Engineer: The target is a DUF1330 domain-containing protein from Pseudomonadota: MTAYLIVYRETPVTDPEAIAEYSRRNQENAPASQAQFSVVPRVVYGKAEGLEGPTPDGVVMLEFPTVEAARGWYESEAYQQAIPFRLKAAKWRVVLVEGLG

The starting antibody Fv, numbered sequentially along each chain, is: VH: EVQLEQSGAELMKPGASVKISCKATGYTITKHFMEWIKQRPGHSLEWIGEILAKNGLKYYNEKVKGKVTFTADASSNTAYMQLSSLTSEDSAVYYCARNHEGFDYWGQGTTLTVSS VL: DIELTQSPATLSVTPGDSVSLSCRASQSVKKGLHWYQQKSHESPRLLIKYVTTRESGIPSRFSGSGSGTDFTLSINSVETEDFGVYFCQQGRDFPFTFGGGTKLDIK

Modelled complex:
């Protein structure tokens, strides 16, 4: 079962240095994350239109081959070390959702 | 062997300032945040804040706003914490610690006594 | 600020007993919780990172469990060197915070 992590940035970035540190850590870890969890970015802050309700400031969608891989990536020590910087930088909603297959 | 060696105990008067050092060996302080933690006798640990020497990025606990300043010197592999306008409430042991997936290495602590 | 409440404050046991120490967060920290041990006159020592992962050199009698707001440190068959104070710490949200500690004492 494919799985998706959908990340909504609900507000503008209020700490540009924090979001930069988060991004730097993700870039540094990207090869290992791809090798271990088979993560595939499908949306990375593409232009978004709020059709109902407020438009999020940005959207990221990551695809994984399984729920276990998605959860494993999110819970990995490398990603968990990066999370405080993301949380400092804006308000967020993150969901893990099963795909069709 | 990662080690963090802190400067020695300090006896200070109220209103003074003090600068505590934390010298790292076994790794480069530009690679991981250095954390600063306060522990008063009979109290829990209190996070003061952190600094990354690579770019000077700092975060302070709001409770220490205006009291504490972090600096770091990459060439000497040493981080510093300055406390100003000392009061008896600043009497504590102060630790530095490396943050690499938790606070994995701690300095030996620096005891600060502010006599009234 | 995320408040961490540890219970009990003091736990008196005999070597060989198995114990569980509780840490409750005022809001979810997901897996961003760590455990430290501080023996008398020593610096704290990282025991468990990210709820369940033992730090290198930590005996297997130590284990962690939980998620979100409720966390447990378990010590199977307490040894005399385990007496001291145990702190939980959340590293998910600034400001990082510590619990009040649980003192593990000899009965």
């Amino acid at each position: 079962m494919t799985a998706y992590l959908i990340v909504y940035r609900e507000t503008p970035v209020t700490d540009p240095e924090a979001i930069a540190e988060y991004s730097r850590r993700n870039q540094e870890n990207a090869p290992a994350s791809q090798a271990q969890f088979s993560v595939v970015p499908r949306v990375v802050y593409g232009k978004a239109e709020g059709l109902e309700g407020p438009t999020p400031d940005g959207v990221v969608m990551l695809e994984f081959p399984t729920v276990e891989a998605a959860r494993g990536w999110y819970e990995s020590e490398a990603y968990q070390q990066a999370i405080p910087f993301r949380l400092k930088a804006a308000k967020w909603r993150v969901v893990l959702v099963e795909g069709l297959g | 062997e990662v080690q963090l060696e802190q400067s020695g105990a300090e006896l200070m008067k109220p209103g003074a300032s003090v600068k505590i050092s934390c010298k790292a060996t076994g790794y480069t302080i530009t690679k991981h945040f250095m954390e600063w933690i306060k522990q008063r006798p009979g109290h829990s640990l209190e996070w003061i804040g952190e600094i990354l020497a690579k770019n000077g990025l700092k975060y302070y606990n709001e409770k220490v706003k205006g009291k504490v300043t972090f600096t770091a010197d990459a060439s000497s592999n040493t981080a510093y914490m300055q406390l100003s306008s000392l009061t008896s409430e600043d009497s504590a042991v102060y630790y530095c610690a490396r943050n690499h997936e938790g606070f994995d290495y701690w300095g030996q602590g620096t005891t600060l006594t502010v006599s009234s | 600020d995320i408040e961490l409440t540890q219970s009990p404050a003091t736990l008196s046991v005999t070597p060989g007993d198995s114990v569980s120490l509780s840490c409750r967060a005022s809001q979810s920290v997901k897996k961003g919780l760590h455990w430290y041990q501080q023996k008398s006159h020593e610096s704290p020592r990282l025991l468990i990172k990210y709820v369940t992962t033992r730090e290198s050199g930590i005996p297997s009698r130590f284990s962690g469990s939980g998620s979100g707001t409720d966390f447990t440190l378990s010590i199977n068959s307490v040894e005399t060197e385990d007496f001291g104070v145990y702190f939980c710490q959340q590293g998910r949200d600034f400001p990082f915070t510590f619990g009040g500690g649980t003192k593990l004492d000899i009965k």

Analyst: All structures and changes in binding here come from prediction, not measurement.

Engineer: What does light G91A do, where the glycine only grazes target Pro84?

Analyst: The design ranks better and becomes the baseline. Ala91 makes faint contact with target Gln80 and Pro84, too little to explain the gain. Alanine may steady the CDR-L3 backbone, being less flexible than glycine.

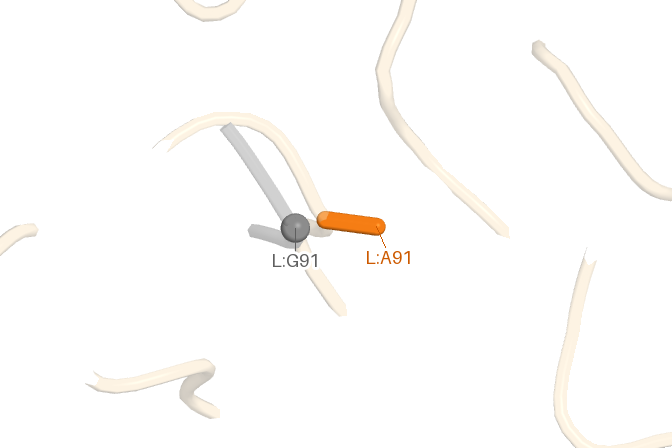
Light G91A, with no target residue near enough to draw; close-ups show the old side chain in gray, the new in orange and target residues in blue. Dashes in these pictures mark polar contacts in a single prediction; the text goes by what most predictions agree on, which may be fewer bonds.

Engineer: And light G32V? That CDR-L1 glycine brushes target Gln80.

Analyst: It ranks far worse, so Gly32 stays. The variant cannot be placed reliably on the target. There may be no room here for a branched side chain, or the loop may need glycine's flexibility.

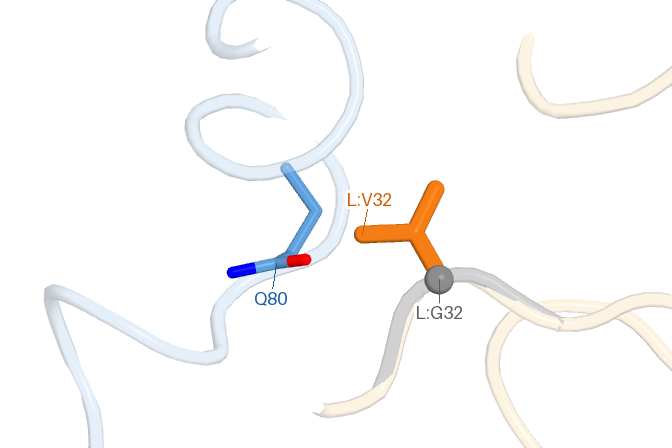
Light G32V, overlaid on the baseline pose beside target Gln80.

Engineer: Next come light Y50S and R92I together. Tyr50 lies against target Glu77 and Gln80 and hydrogen-bonds to Gln81. Arg92 hydrogen-bonds to target Tyr74 and rests on Ile83 and Leu87.

Analyst: The pair is predicted to weaken binding greatly and is dropped. No dependable pose emerges. Serine lacks the ring's broad surface, and isoleucine lacks arginine's reach and hydrogen-bonding tip, so either or both could be responsible.

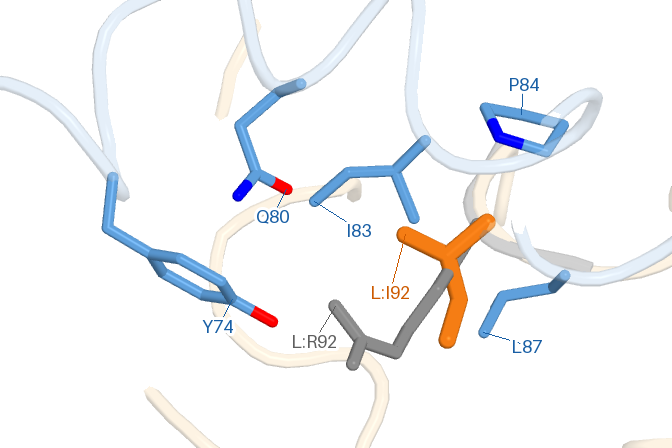
Light R92I, overlaid on the baseline pose among target Tyr74, Gln80, Ile83, Pro84 and Leu87.

Engineer: What about heavy F33R, in CDR-H1? The phenylalanine sits against target Glu21 and Phe85.

Analyst: That design ranks far worse, and the baseline stands. Its binding geometry is uncertain. Arginine could in principle pair with target Glu21, but putting a charge beside Phe85 in place of an aromatic contact probably costs more.

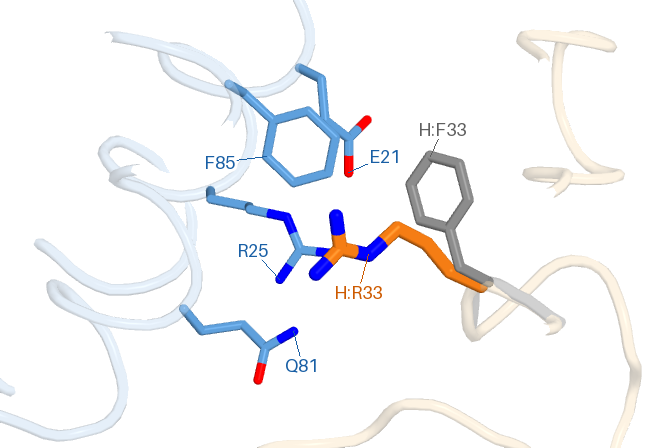
Heavy F33R, overlaid on the baseline pose near target Glu21, Arg25, Gln81 and Phe85.

Engineer: Light Lys30, in CDR-L1, only just reaches target Tyr74. How does K30V fare?

Analyst: It is predicted to strengthen binding and is carried forward. Val30 nestles against target Tyr74 and Glu75, suggesting that a compact side chain fits better than a long, charged one. Light Tyr50 also settles against target Gln81, and light Asp93 against Leu87. Meanwhile, heavy Asn99 and Glu101 lose their hydrogen bonds to target Gln81, and light Lys49 loses its packing with target Glu77.

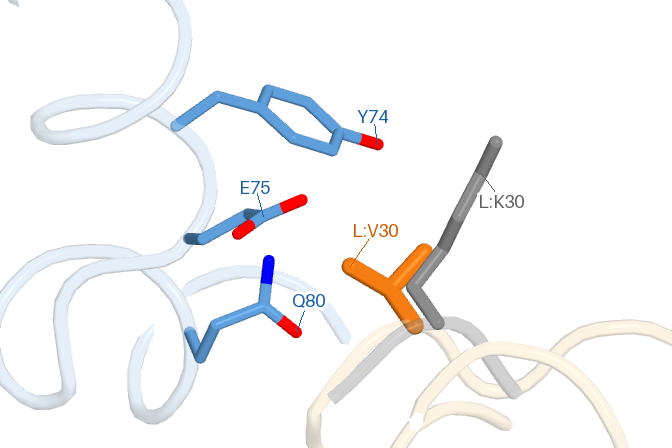
Light K30V with target Tyr74, Glu75 and Gln80.

Engineer: Then take light V30I with Y50V. The valine touches target Tyr74 and Glu75, while the CDR-L2 tyrosine covers target Glu77, Gln80 and Gln81.

Analyst: This ranks worse, and neither is kept. Of those target contacts, Ile30 retains only Tyr74, and Val50 only Glu77. New heavy-chain contacts, including Asn99's restored hydrogen bond, do not compensate. Losing the ring is a plausible cause, though the substitutions are not separated.

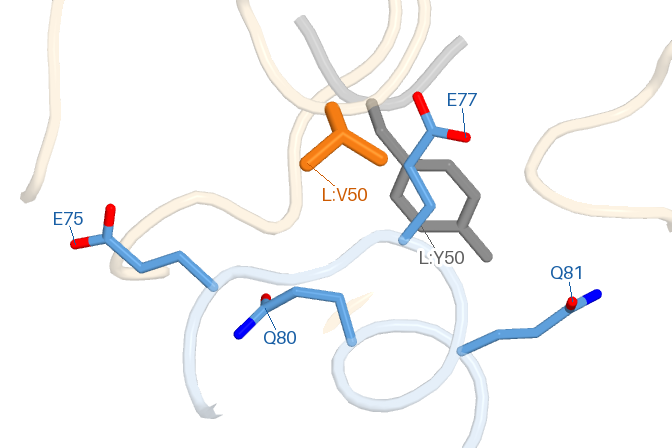
Light Y50V with target Glu75, Glu77, Gln80 and Gln81.

Engineer: What happens with light F94W? This CDR-L3 phenylalanine meets target Pro84, Phe85 and Lys88.

Analyst: Binding is predicted to diminish sharply, so Phe94 remains. Tryptophan touches the same residues, and a like-charge approach between heavy Lys54 and target Arg24 even disappears. The contacts do not explain the loss; perhaps the larger ring strains the fit.

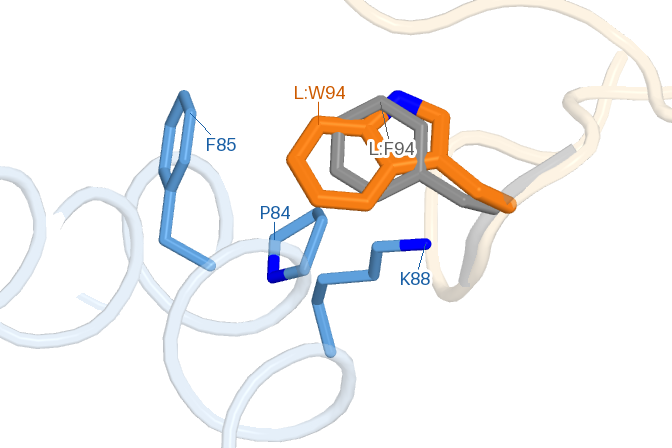
Light F94W with target Pro84, Phe85 and Lys88.

Engineer: Light T53K replaces a CDR-L2 threonine that hydrogen-bonds to target Glu77. What is the result?

Analyst: It ranks worse and is set aside. Lys53 lies along target Glu77 and forms a salt bridge with it. That pairing may not repay the cost of ordering and desolvating a lysine, particularly with light Lys49 nearby.

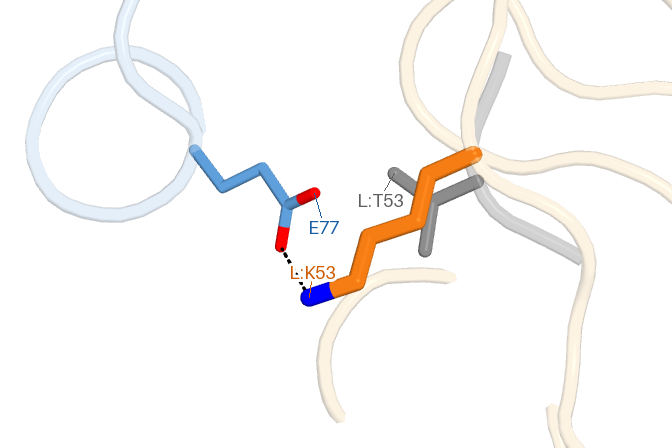
Light T53K with target Glu77.

Engineer: How about heavy E101Y with light D93E? Heavy Glu101, in CDR-H3, sits near the similarly charged target Glu77, and light Asp93 leans on target Leu87.

Analyst: Together they are predicted to boost binding, and both join the baseline. Tyr101 spreads across target Glu77, Ala78 and Gln81, while Glu93 merely skims target Pro84 and Leu87. Trading repulsion for aromatic packing is the likely benefit, but neither substitution is assessed alone.

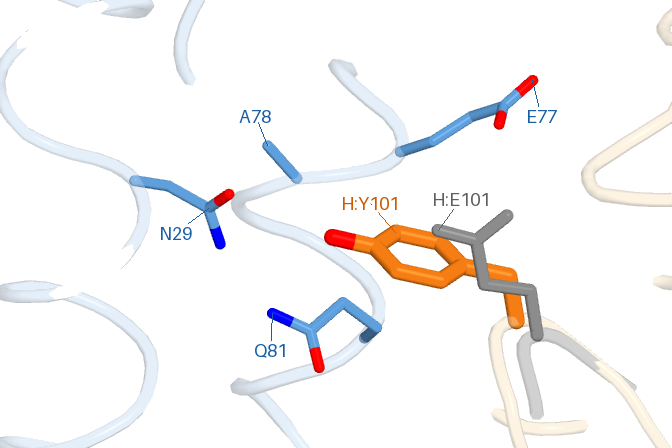
Heavy E101Y with target Asn29, Glu77, Ala78 and Gln81.

Engineer: Heavy Tyr59, in CDR-H2, contacts target Phe85 and Lys88. What does Y59M change?

Analyst: The design ranks about the same, so Tyr59 stays. Methionine keeps both contacts and adds target Ala18. Heavy Leu57 gains target Glu21, while light Arg92 loses target Ile83. A flexible hydrophobic side chain seems able to stand in for this ring.

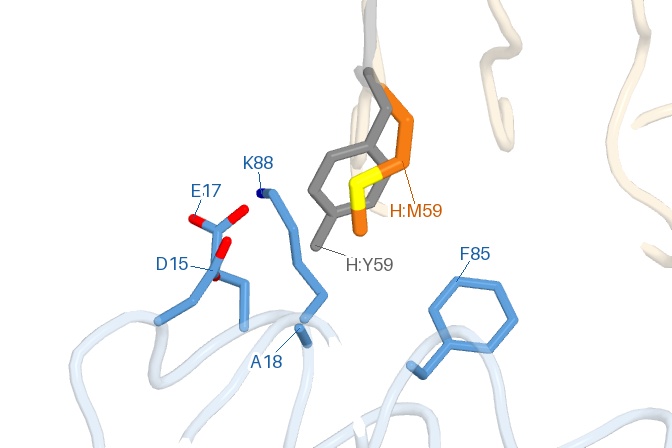
Heavy Y59M with target Asp15, Glu17, Ala18, Phe85 and Lys88.

Engineer: And light E55H, at a CDR-L2 position with no consistent target contact?

Analyst: Predicted binding is essentially unchanged, and the baseline holds. His55 does not engage the target either, which probably explains why removing the negative charge matters little.

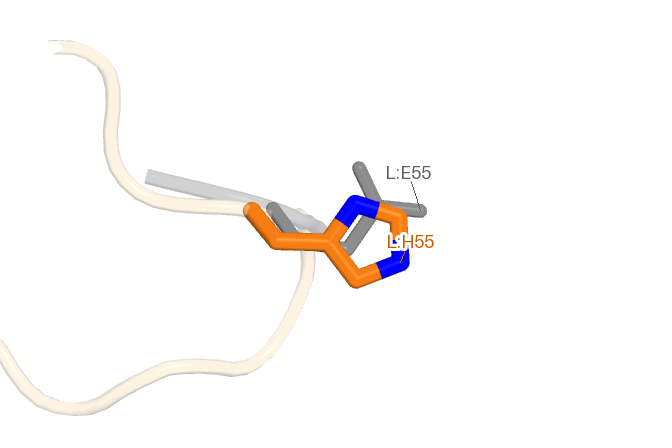
Light E55H, with no target residue near enough to draw.

Engineer: Consider heavy F33W plus light F94L. Heavy Phe33 touches target Glu21 and Phe85; light Phe94 touches target Pro84, Phe85 and Lys88.

Analyst: The combination ranks worse and is not adopted. Trp33 keeps its neighbors and adds a hydrogen bond to target Glu21, but Leu94 makes no lasting contact. Heavy Tyr59 gains target Asp15, and light Arg92 loses target Ile83. The lost packing at light 94 may be the cause, although the tryptophan could contribute.

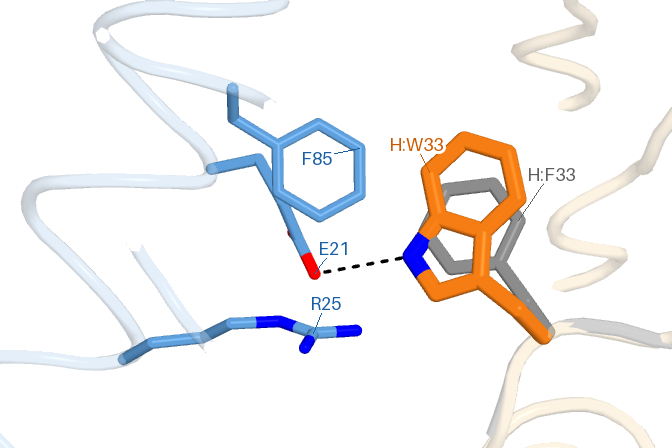
Heavy F33W with target Glu21, Arg25 and Phe85.

Engineer: What of light V30T, where the valine rests against target Tyr74 and Glu75?

Analyst: It ranks about level with the baseline, which keeps Val30. Threonine holds on to target Tyr74 and exchanges the Glu75 contact for a hydrogen bond to Gln80. Light Lys31 and the backbone of light Gly32 also engage that glutamine. Threonine is shaped much like valine, and the new interactions may offset the lost one.

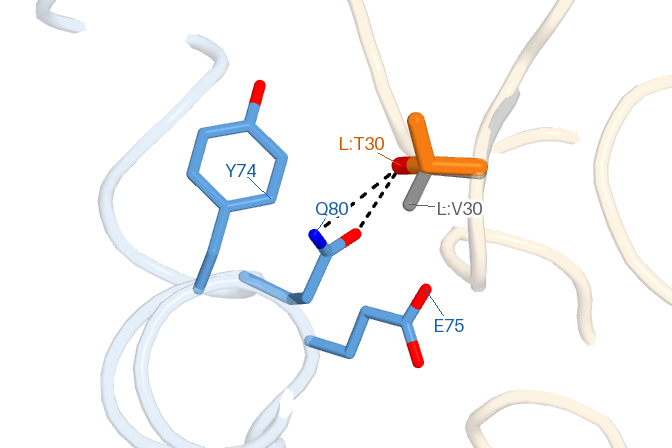
Light V30T with target Tyr74, Glu75 and Gln80.

Engineer: Light Glu93 has only glancing contact with target Pro84 and Leu87. How does E93M compare?

Analyst: No real change in binding is predicted, and Glu93 stays. Met93 sits more fully against target Leu87, yet this hydrophobic contact apparently brings little net benefit.

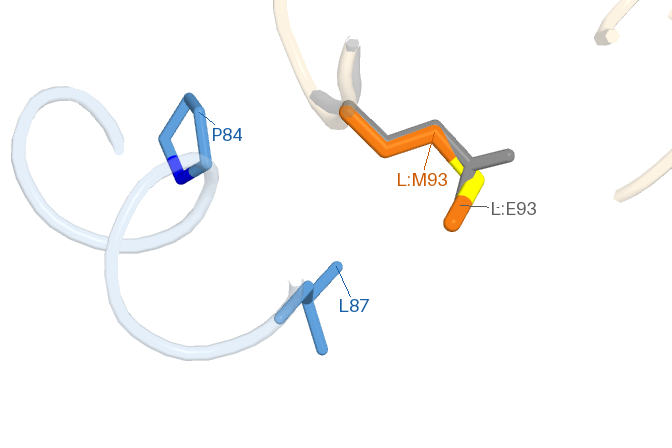
Light E93M with target Pro84 and Leu87.

Engineer: What about light Y50N with F96N? Tyr50 spans target Glu77, Gln80 and Gln81, and Phe96, in CDR-L3, presses on target Pro84.

Analyst: They are predicted to weaken binding, so both rings stay. Asn50 hydrogen-bonds to the backbone of target Glu75 and touches Glu77, but loses both glutamines. Asn96 has no stable target contact. Gains elsewhere, including heavy Asn99's hydrogen bond to target Gln81, come with light Arg92 losing target Ile83. Small polar side chains probably cannot replace the aromatic surface, though each one's share is unknown.

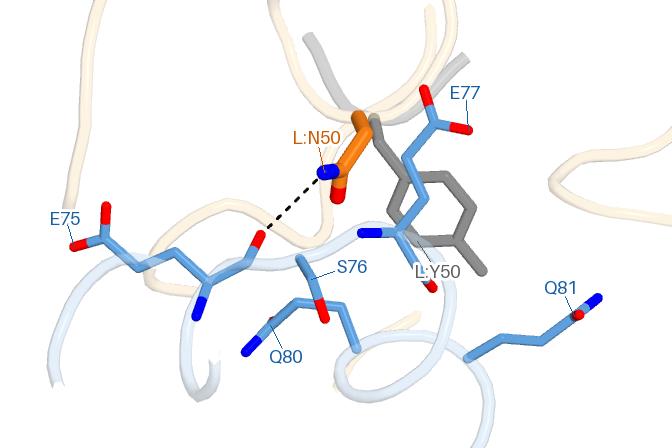
Light Y50N with target Glu75, Ser76, Glu77, Gln80 and Gln81.

Engineer: Which design is best overall?

Analyst: The one carrying light K30V, G91A and D93E with heavy E101Y. It ranks far better than the start, and its interface is predicted with confidence: VH: EVQLEQSGAELMKPGASVKISCKATGYTITKHFMEWIKQRPGHSLEWIGEILAKNGLKYYNEKVKGKVTFTADASSNTAYMQLSSLTSEDSAVYYCARNHYGFDYWGQGTTLTVSS VL: DIELTQSPATLSVTPGDSVSLSCRASQSVVKGLHWYQQKSHESPRLLIKYVTTRESGIPSRFSGSGSGTDFTLSINSVETEDFGVYFCQQAREFPFTFGGGTKLDIK

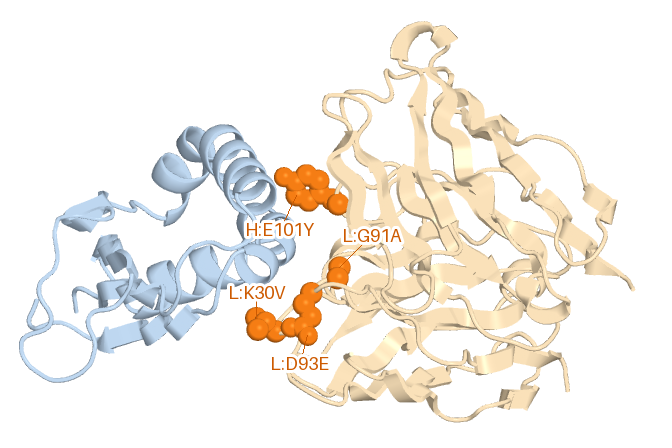
The whole final complex, with the target pale blue, the binder pale orange and side chains that differ from the start as orange spheres.

Engineer: So what does this target want from a binder?

Analyst: The predictions favor aromatic packing against its helices. Light Tyr50 and heavy Tyr101 cover the stretch from target Glu77 to Gln81. Heavy Phe33 and Tyr59, with light Phe94 and Phe96, surround target Pro84, Phe85 and Lys88; methionine also serves at heavy 59. Light Arg92 and Thr53 supply hydrogen bonds to target Tyr74 and Glu77, respectively.

In the light chain, they also favor compact residues: valine or threonine at 30, glycine at 32 and alanine at 91. Light 55 and 93 appear tolerant. They argue against extra bulk at light 32 or 94, a positive charge at heavy 33 or light 53, and shrinking the light-chain rings, although that last warning rests on paired substitutions.